Target, a DUF1871 family protein from Macrococcus (possibly one domain of it): MNAAFNIELYKLLADWNPMDFEDKTMADQEIYDCMDIIHQKKEREETIHDIQSVYQYAFDKAPAYDEVARILNQVEQLNQTCEI

Starting nanobody (VHH): EVQLVESGGGLVQPGGSLRLSCAASGFDFRITMLSWVRQAPGKGLEWVATIRPIRNKTYYVDSVKGRFTISRDNAKKSLYLQMNSLRAEDTAVYYCAREVKRRTALGDTVVIAHRGQGTLVTVSS

This is the structural model for those sequences.
Amino acid sequence: MNAAFNIELYKLLADWNPMDFEDKTMADQEIYDCMDIIHQKKEREETIHDIQSVYQYAFDKAPAYDEVARILNQVEQLNQTCEI
Amino acid sequence: EVQLVESGGGLVQPGGSLRLSCAASGFDFRITMLSWVRQAPGKGLEWVATIRPIRNKTYYVDSVKGRFTISRDNAKKSLYLQMNSLRAEDTAVYYCAREVKRRTALGDTVVIAHRGQGTLVTVSS
């Protein structure tokens, strides 16, 4: 994993903004937690539930399973674009 | 509606063991931060242990480390507390709790969003 990928991954998750905060930095800790989860490269279903759990704990609300699945598809596309 | 129902309490001798169970419903169990807290007679609530859904990472109050084990079963929507080497000071009503973070101007804090009615553990000779 290279630094360019991590910069783009952060931007993707911040732009996603599933809690719809006006100040997107309100979720920076949660975004970094989600990046760690994604870097663990566990099974897709576990990864989705782990991401949901970050938001559930922090905000007492979680993005839907399918919404997280869609963001992970974009992460995979980003992986392919940044690969050399 | 959120429900948390504790069971498994009872009378046990010092050095003995008990296993507490908590049946949960009304929320997405597998993504939820869960804890055990206890209240000794005449005292306030004391946090005992927490299990995170991520990697089932666990945390314990110092007084129970090495003796208590928190665990969860997502299929059964159940939380457990295995209590070994029990001592008289472990006597309390034990509650299963759903934890959430609250952001404040002074920082983040942890609050109990829900708890059950509790199960009594008495450790006595």

The site is mostly helical. It includes the target's acidic E30, E45, D50 and D60, its basic K42, and a stretch presenting H49, Q52, S53, Q56 and Y57. Numbering runs sequentially along each chain, not by an antibody scheme. All structures and changes in binding are computed, with nothing measured at the bench. Each round makes substitutions in the working design, the best nanobody so far, and is judged against it.

Round 1 makes R55->G in CDR2, removing an arginine that sits near the like charge of target K42. Predicted affinity falls, and the variant cannot be placed reliably on the target. Any relief from repulsion may be outweighed by the flexibility glycine gives the loop.

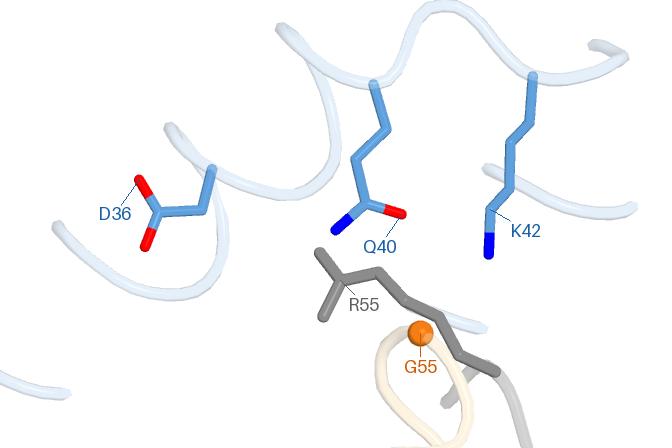
R55->G near target D36, Q40 and K42, with the old side chain in gray, the new in orange and target residues in blue. Dashes in these pictures mark polar contacts in a single prediction; only those that persist from model to model count as bonds in the text.

Round 2 tries K101->F in CDR3. The lysine forms a salt bridge with target E30, lies against Y57 and A58, and shares a backbone hydrogen bond with Y57. The variant is predicted to bind worse and has no dependable pose. A phenyl ring cannot pair with a carboxylate, which is a likely cause.

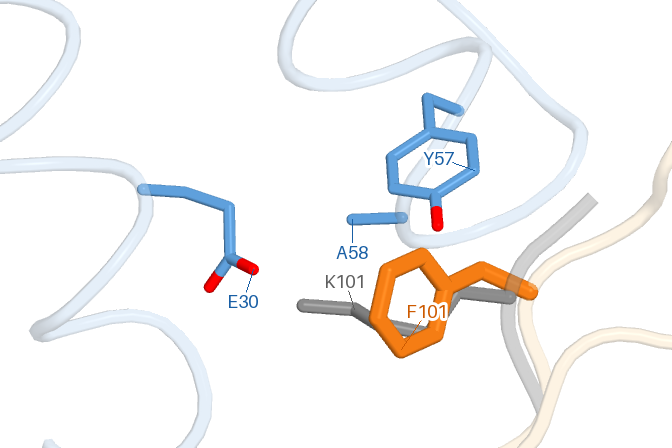
K101->F laid onto the earlier design's pose, with target E30, Y57 and A58.

In round 3, V110->P replaces a CDR3 valine that only grazes target Y57. The modelled interface improves, and P110 joins the working design. Proline's contact with Y57 is just as light, but binder R55 no longer has its close approach to the charge of target K42. Proline may steady the loop, although its own contacts do not explain the gain.

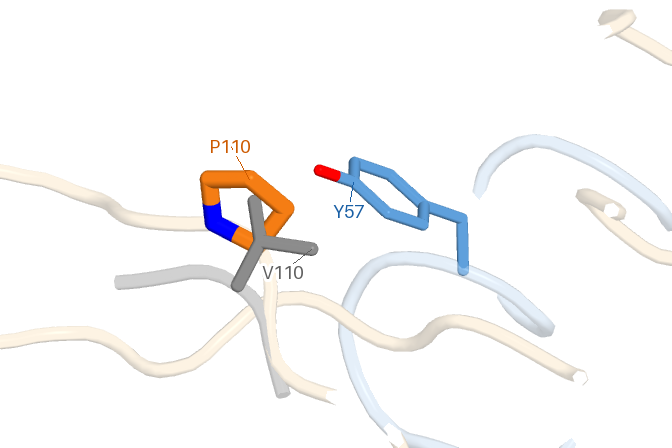
V110->P beside target Y57.

Round 4 makes M33->L in CDR1, where methionine rests against target Y57. Predicted affinity is about unchanged, so M33 stays. Leucine meets the same ring, suggesting that a hydrophobic side chain of similar size can do the same job.

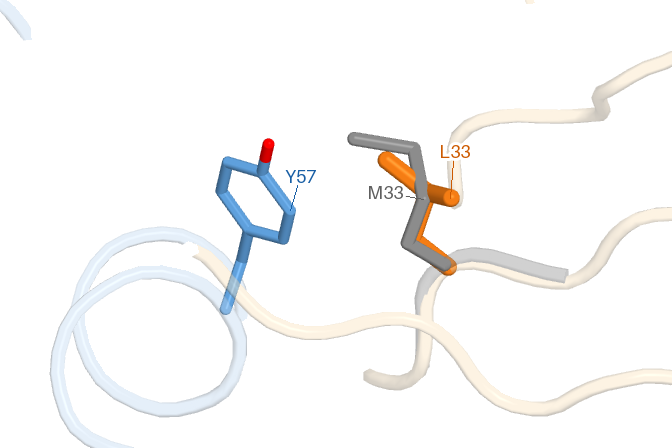
M33->L beside target Y57.

Round 5 tests R52->F at a CDR2 arginine with no consistent target contact. Predicted affinity is lower, and the binding geometry becomes uncertain. No lost contact accounts for this, though the arginine might support the neighbouring loops.

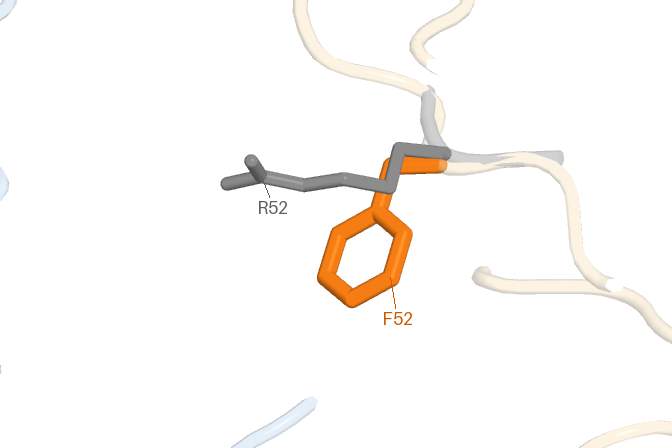
R52->F, with no target residue close enough to be drawn.

In round 6, R103->Y replaces a CDR3 arginine that pairs with target E30 and hydrogen-bonds to the M26 backbone. The modelled interface deteriorates. Tyrosine leans on target F59 instead, while binder R30 loses its hydrogen bond to target H49 and binder R55 again approaches target K42. Aromatic packing seems a poor exchange for the salt bridge.

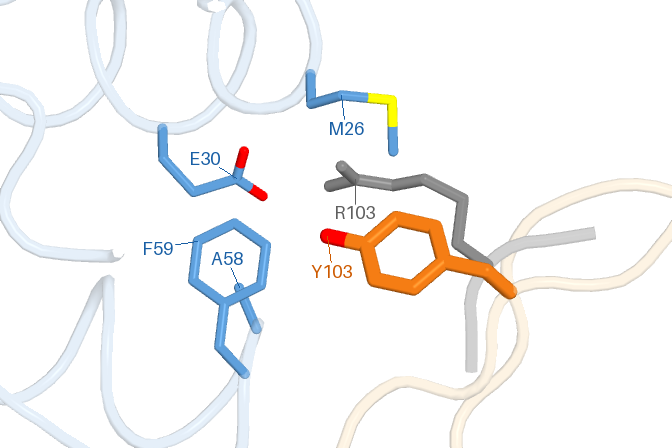
R103->Y among target M26, E30, A58 and F59.

Round 7 makes R55->N, at an arginine that now just brushes target Q40 and K42. Predicted affinity rises, and N55 is carried forward. The asparagine hydrogen-bonds to target K42. A neutral amide probably suits this spot because it can accept a bond from lysine, which the arginine side chain cannot do and glycine has no side chain for.

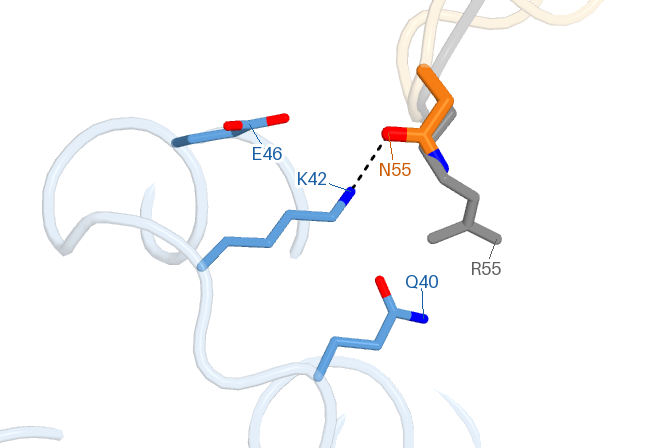
R55->N near target Q40, K42 and E46.

Round 8 combines N55->Q + K101->Y, changing the partner of target K42 and the lysine that engages target E30, Y57 and A58. This variant is predicted to bind far worse, and no clear pose emerges. Losing the lysine's charge is a plausible cause, but the longer amide's share cannot be separated out.

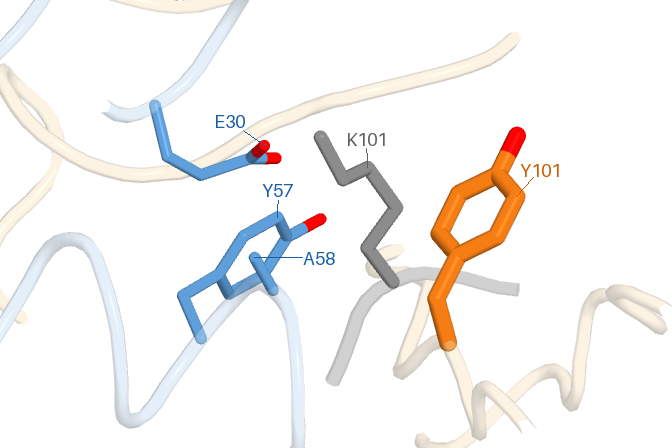
K101->Y with target E30, Y57 and A58.

Round 9 tries N55->G, removing the side chain that hydrogen-bonds to target K42. Predicted affinity falls. Glycine makes no lasting contact with the target, which supports the idea that asparagine contributes more than the absence of a positive charge.

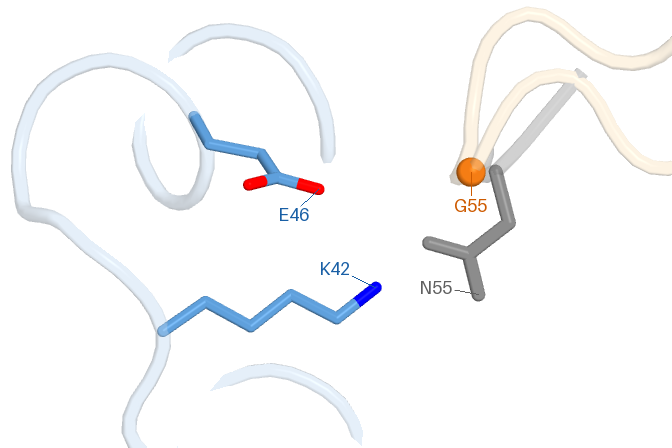
N55->G near target K42 and E46.

Round 10 pairs P53->N + R98->Y. The CDR2 proline sits against target S53, and the CDR3 arginine forms a salt bridge with target D60. The modelled interface deteriorates sharply. The new asparagine only skims target H49, D50 and S53, while the tyrosine hydrogen-bonds to target Q56 and D60. The cost could lie in the lost charge pair, the lost rigidity of proline, or both.

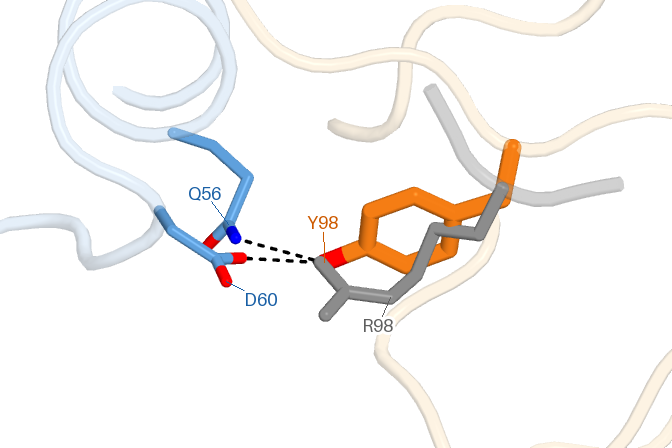
R98->Y with target Q56 and D60.

In round 11, K101->V puts a short, branched residue in place of the lysine that spans target E30, Y57 and A58. Predicted affinity is much lower, with no trustworthy placement of the nanobody. Taken with the phenylalanine result, this suggests that hydrophobic bulk cannot replace lysine's reach and charge.

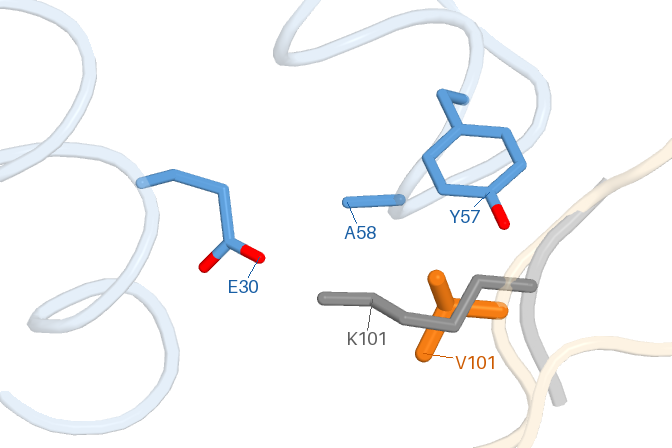
K101->V with target E30, Y57 and A58.

Round 12 makes E99->R, reversing the charge of a CDR3 residue in marginal contact with target Y57. The variant is predicted to bind far worse, and its pose is unresolved. So faint a contact explains little. A long cation may disturb a loop that already carries R98, K101 and R103.

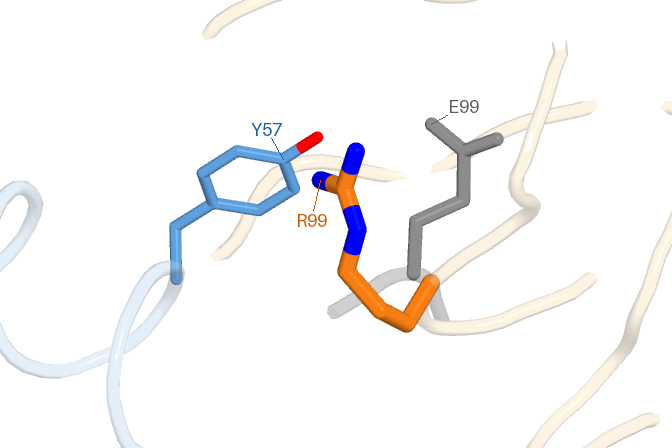
E99->R laid onto the earlier design's pose, with target Y57.

Round 13 combines P53->N + R103->K. The proline contacts target S53, and the arginine engages target E30 and the M26 backbone. Predicted affinity falls steeply. The asparagine hydrogen-bonds to S53, and the lysine keeps the E30 salt bridge while exchanging M26 for F59. Elsewhere, binder D108 comes near the like charge of target E30, and binder N55 loses its bond to target K42. Both variants containing P53->N fare badly, hinting that proline shapes CDR2, but neither isolates it.

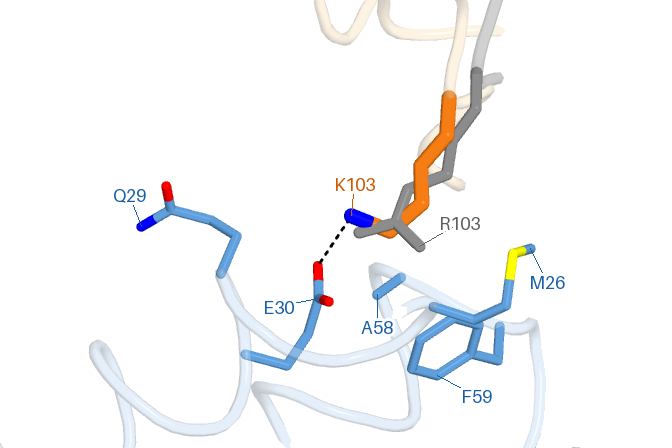
R103->K among target M26, Q29, E30, A58 and F59.

Round 14 tests I31->T in CDR1, where isoleucine nestles among target H49, Q52, S53 and Q56. The modelled interface deteriorates greatly, leaving no reliable bound arrangement. Threonine is smaller and more polar, and probably covers this helix face less well.

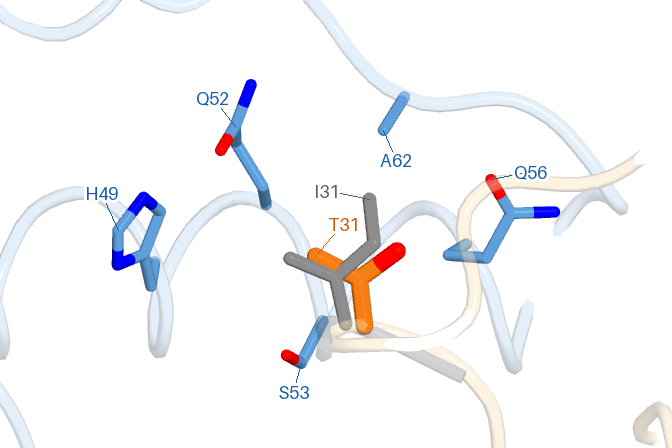
I31->T with target H49, Q52, S53, Q56 and A62.

Round 15 makes R30->W + R103->H. Binder R30, in CDR1, lies against target H49 and hydrogen-bonds to it, while R103 holds target E30 and M26. Predicted affinity is lower. Tryptophan keeps the H49 packing without the bond, and histidine touches target F59 and bonds to the A58 backbone. Removing two positive charges near an acidic surface may be responsible, though the individual effects are unknown.

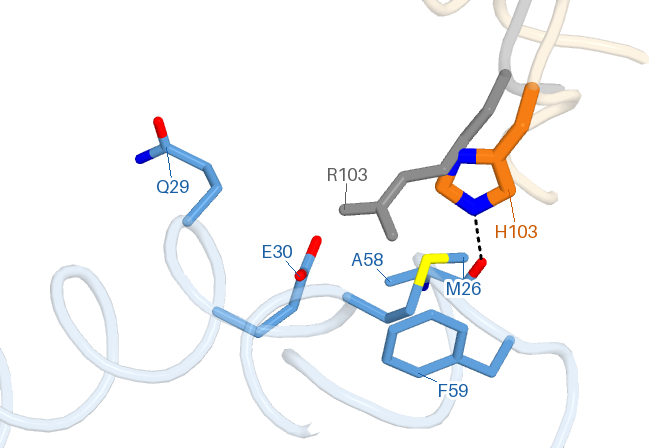
R103->H among target M26, Q29, E30, A58 and F59.

In round 16, I54->L alters a CDR2 residue seated against target I37 and D50. The variant is predicted to bind much worse. Leucine touches the same residues, so the contacts do not explain the loss. Isoleucine's branching next to the backbone may matter for fit or loop shape.

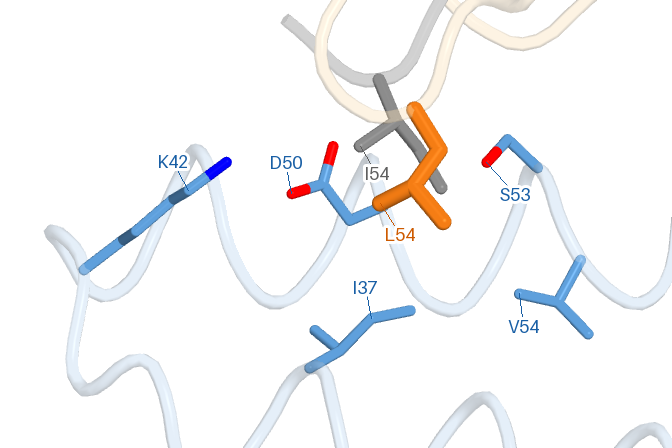
I54->L with target I37, K42, D50, S53 and V54.

Round 17 pairs T32->N + E99->D. The CDR1 threonine lightly touches target Q56, as the glutamate does target Y57. Predicted affinity is higher, and both substitutions enter the working design. N32 now packs against target Q56, D99 remains at the edge of target Y57, and binder P110 settles onto that ring. The amide may reach further while the shorter acid lets CDR3 sit closer, but neither can be credited alone.

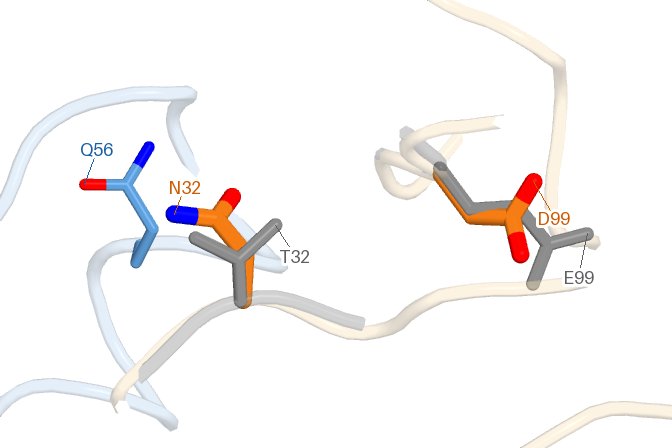
T32->N + E99->D, with target Q56.

Round 18 makes M33->A, trimming the side chain that rests on target Y57. Predicted affinity is far lower. Alanine still contacts Y57 and binder R52 joins it there, while binder R103 adds contacts with target Q29 and the A58 backbone. Binder P110, however, loses its packing on Y57. Since leucine is tolerated, position 33 probably needs bulk to organize the residues around this ring.

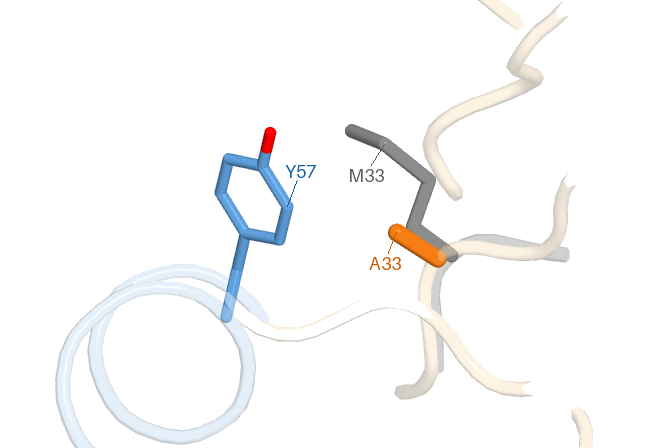
M33->A beside target Y57.

The best design overall is that of round 17, carrying T32->N + R55->N + E99->D + V110->P. It is predicted to bind far better than the start, with moderate confidence in the modelled interface.

Final nanobody: EVQLVESGGGLVQPGGSLRLSCAASGFDFRINMLSWVRQAPGKGLEWVATIRPINNKTYYVDSVKGRFTISRDNAKKSLYLQMNSLRAEDTAVYYCARDVKRRTALGDTPVIAHRGQGTLVTVSS

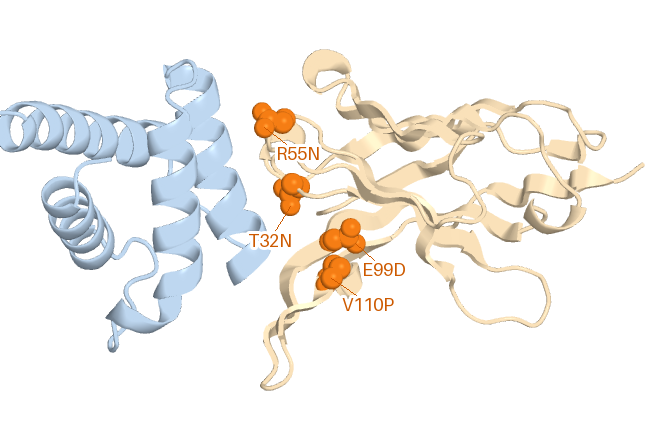
The whole final complex, with the target in pale blue, the binder in pale orange and side chains that differ from the start as orange spheres.

The predictions favor a binder that meets the target's acids with long, positive side chains: K101 and R103 at target E30, R98 at target D60, and R30 at target E45. Single substitutions support this at 101 and 103, whereas 30 and 98 change only in pairs. Hydrophobic packing also carries the interface. It calls for isoleucine at 31 against the target's H49 to Q56 stretch, isoleucine at 54 against target I37 and D50, and methionine or leucine at 33, with proline at 110, around target Y57.

Opposite target K42, the predictions favor asparagine at binder position 55. They also favor N32 and D99 as a pair, and keeping R52 and, less certainly, P53. The changes to avoid in the binder are aromatic or other uncharged replacements for the partners of target E30, glycine at 55, arginine at 99, and smaller side chains at 31 or 33. At 54, even the swap from isoleucine to leucine carries a large predicted cost.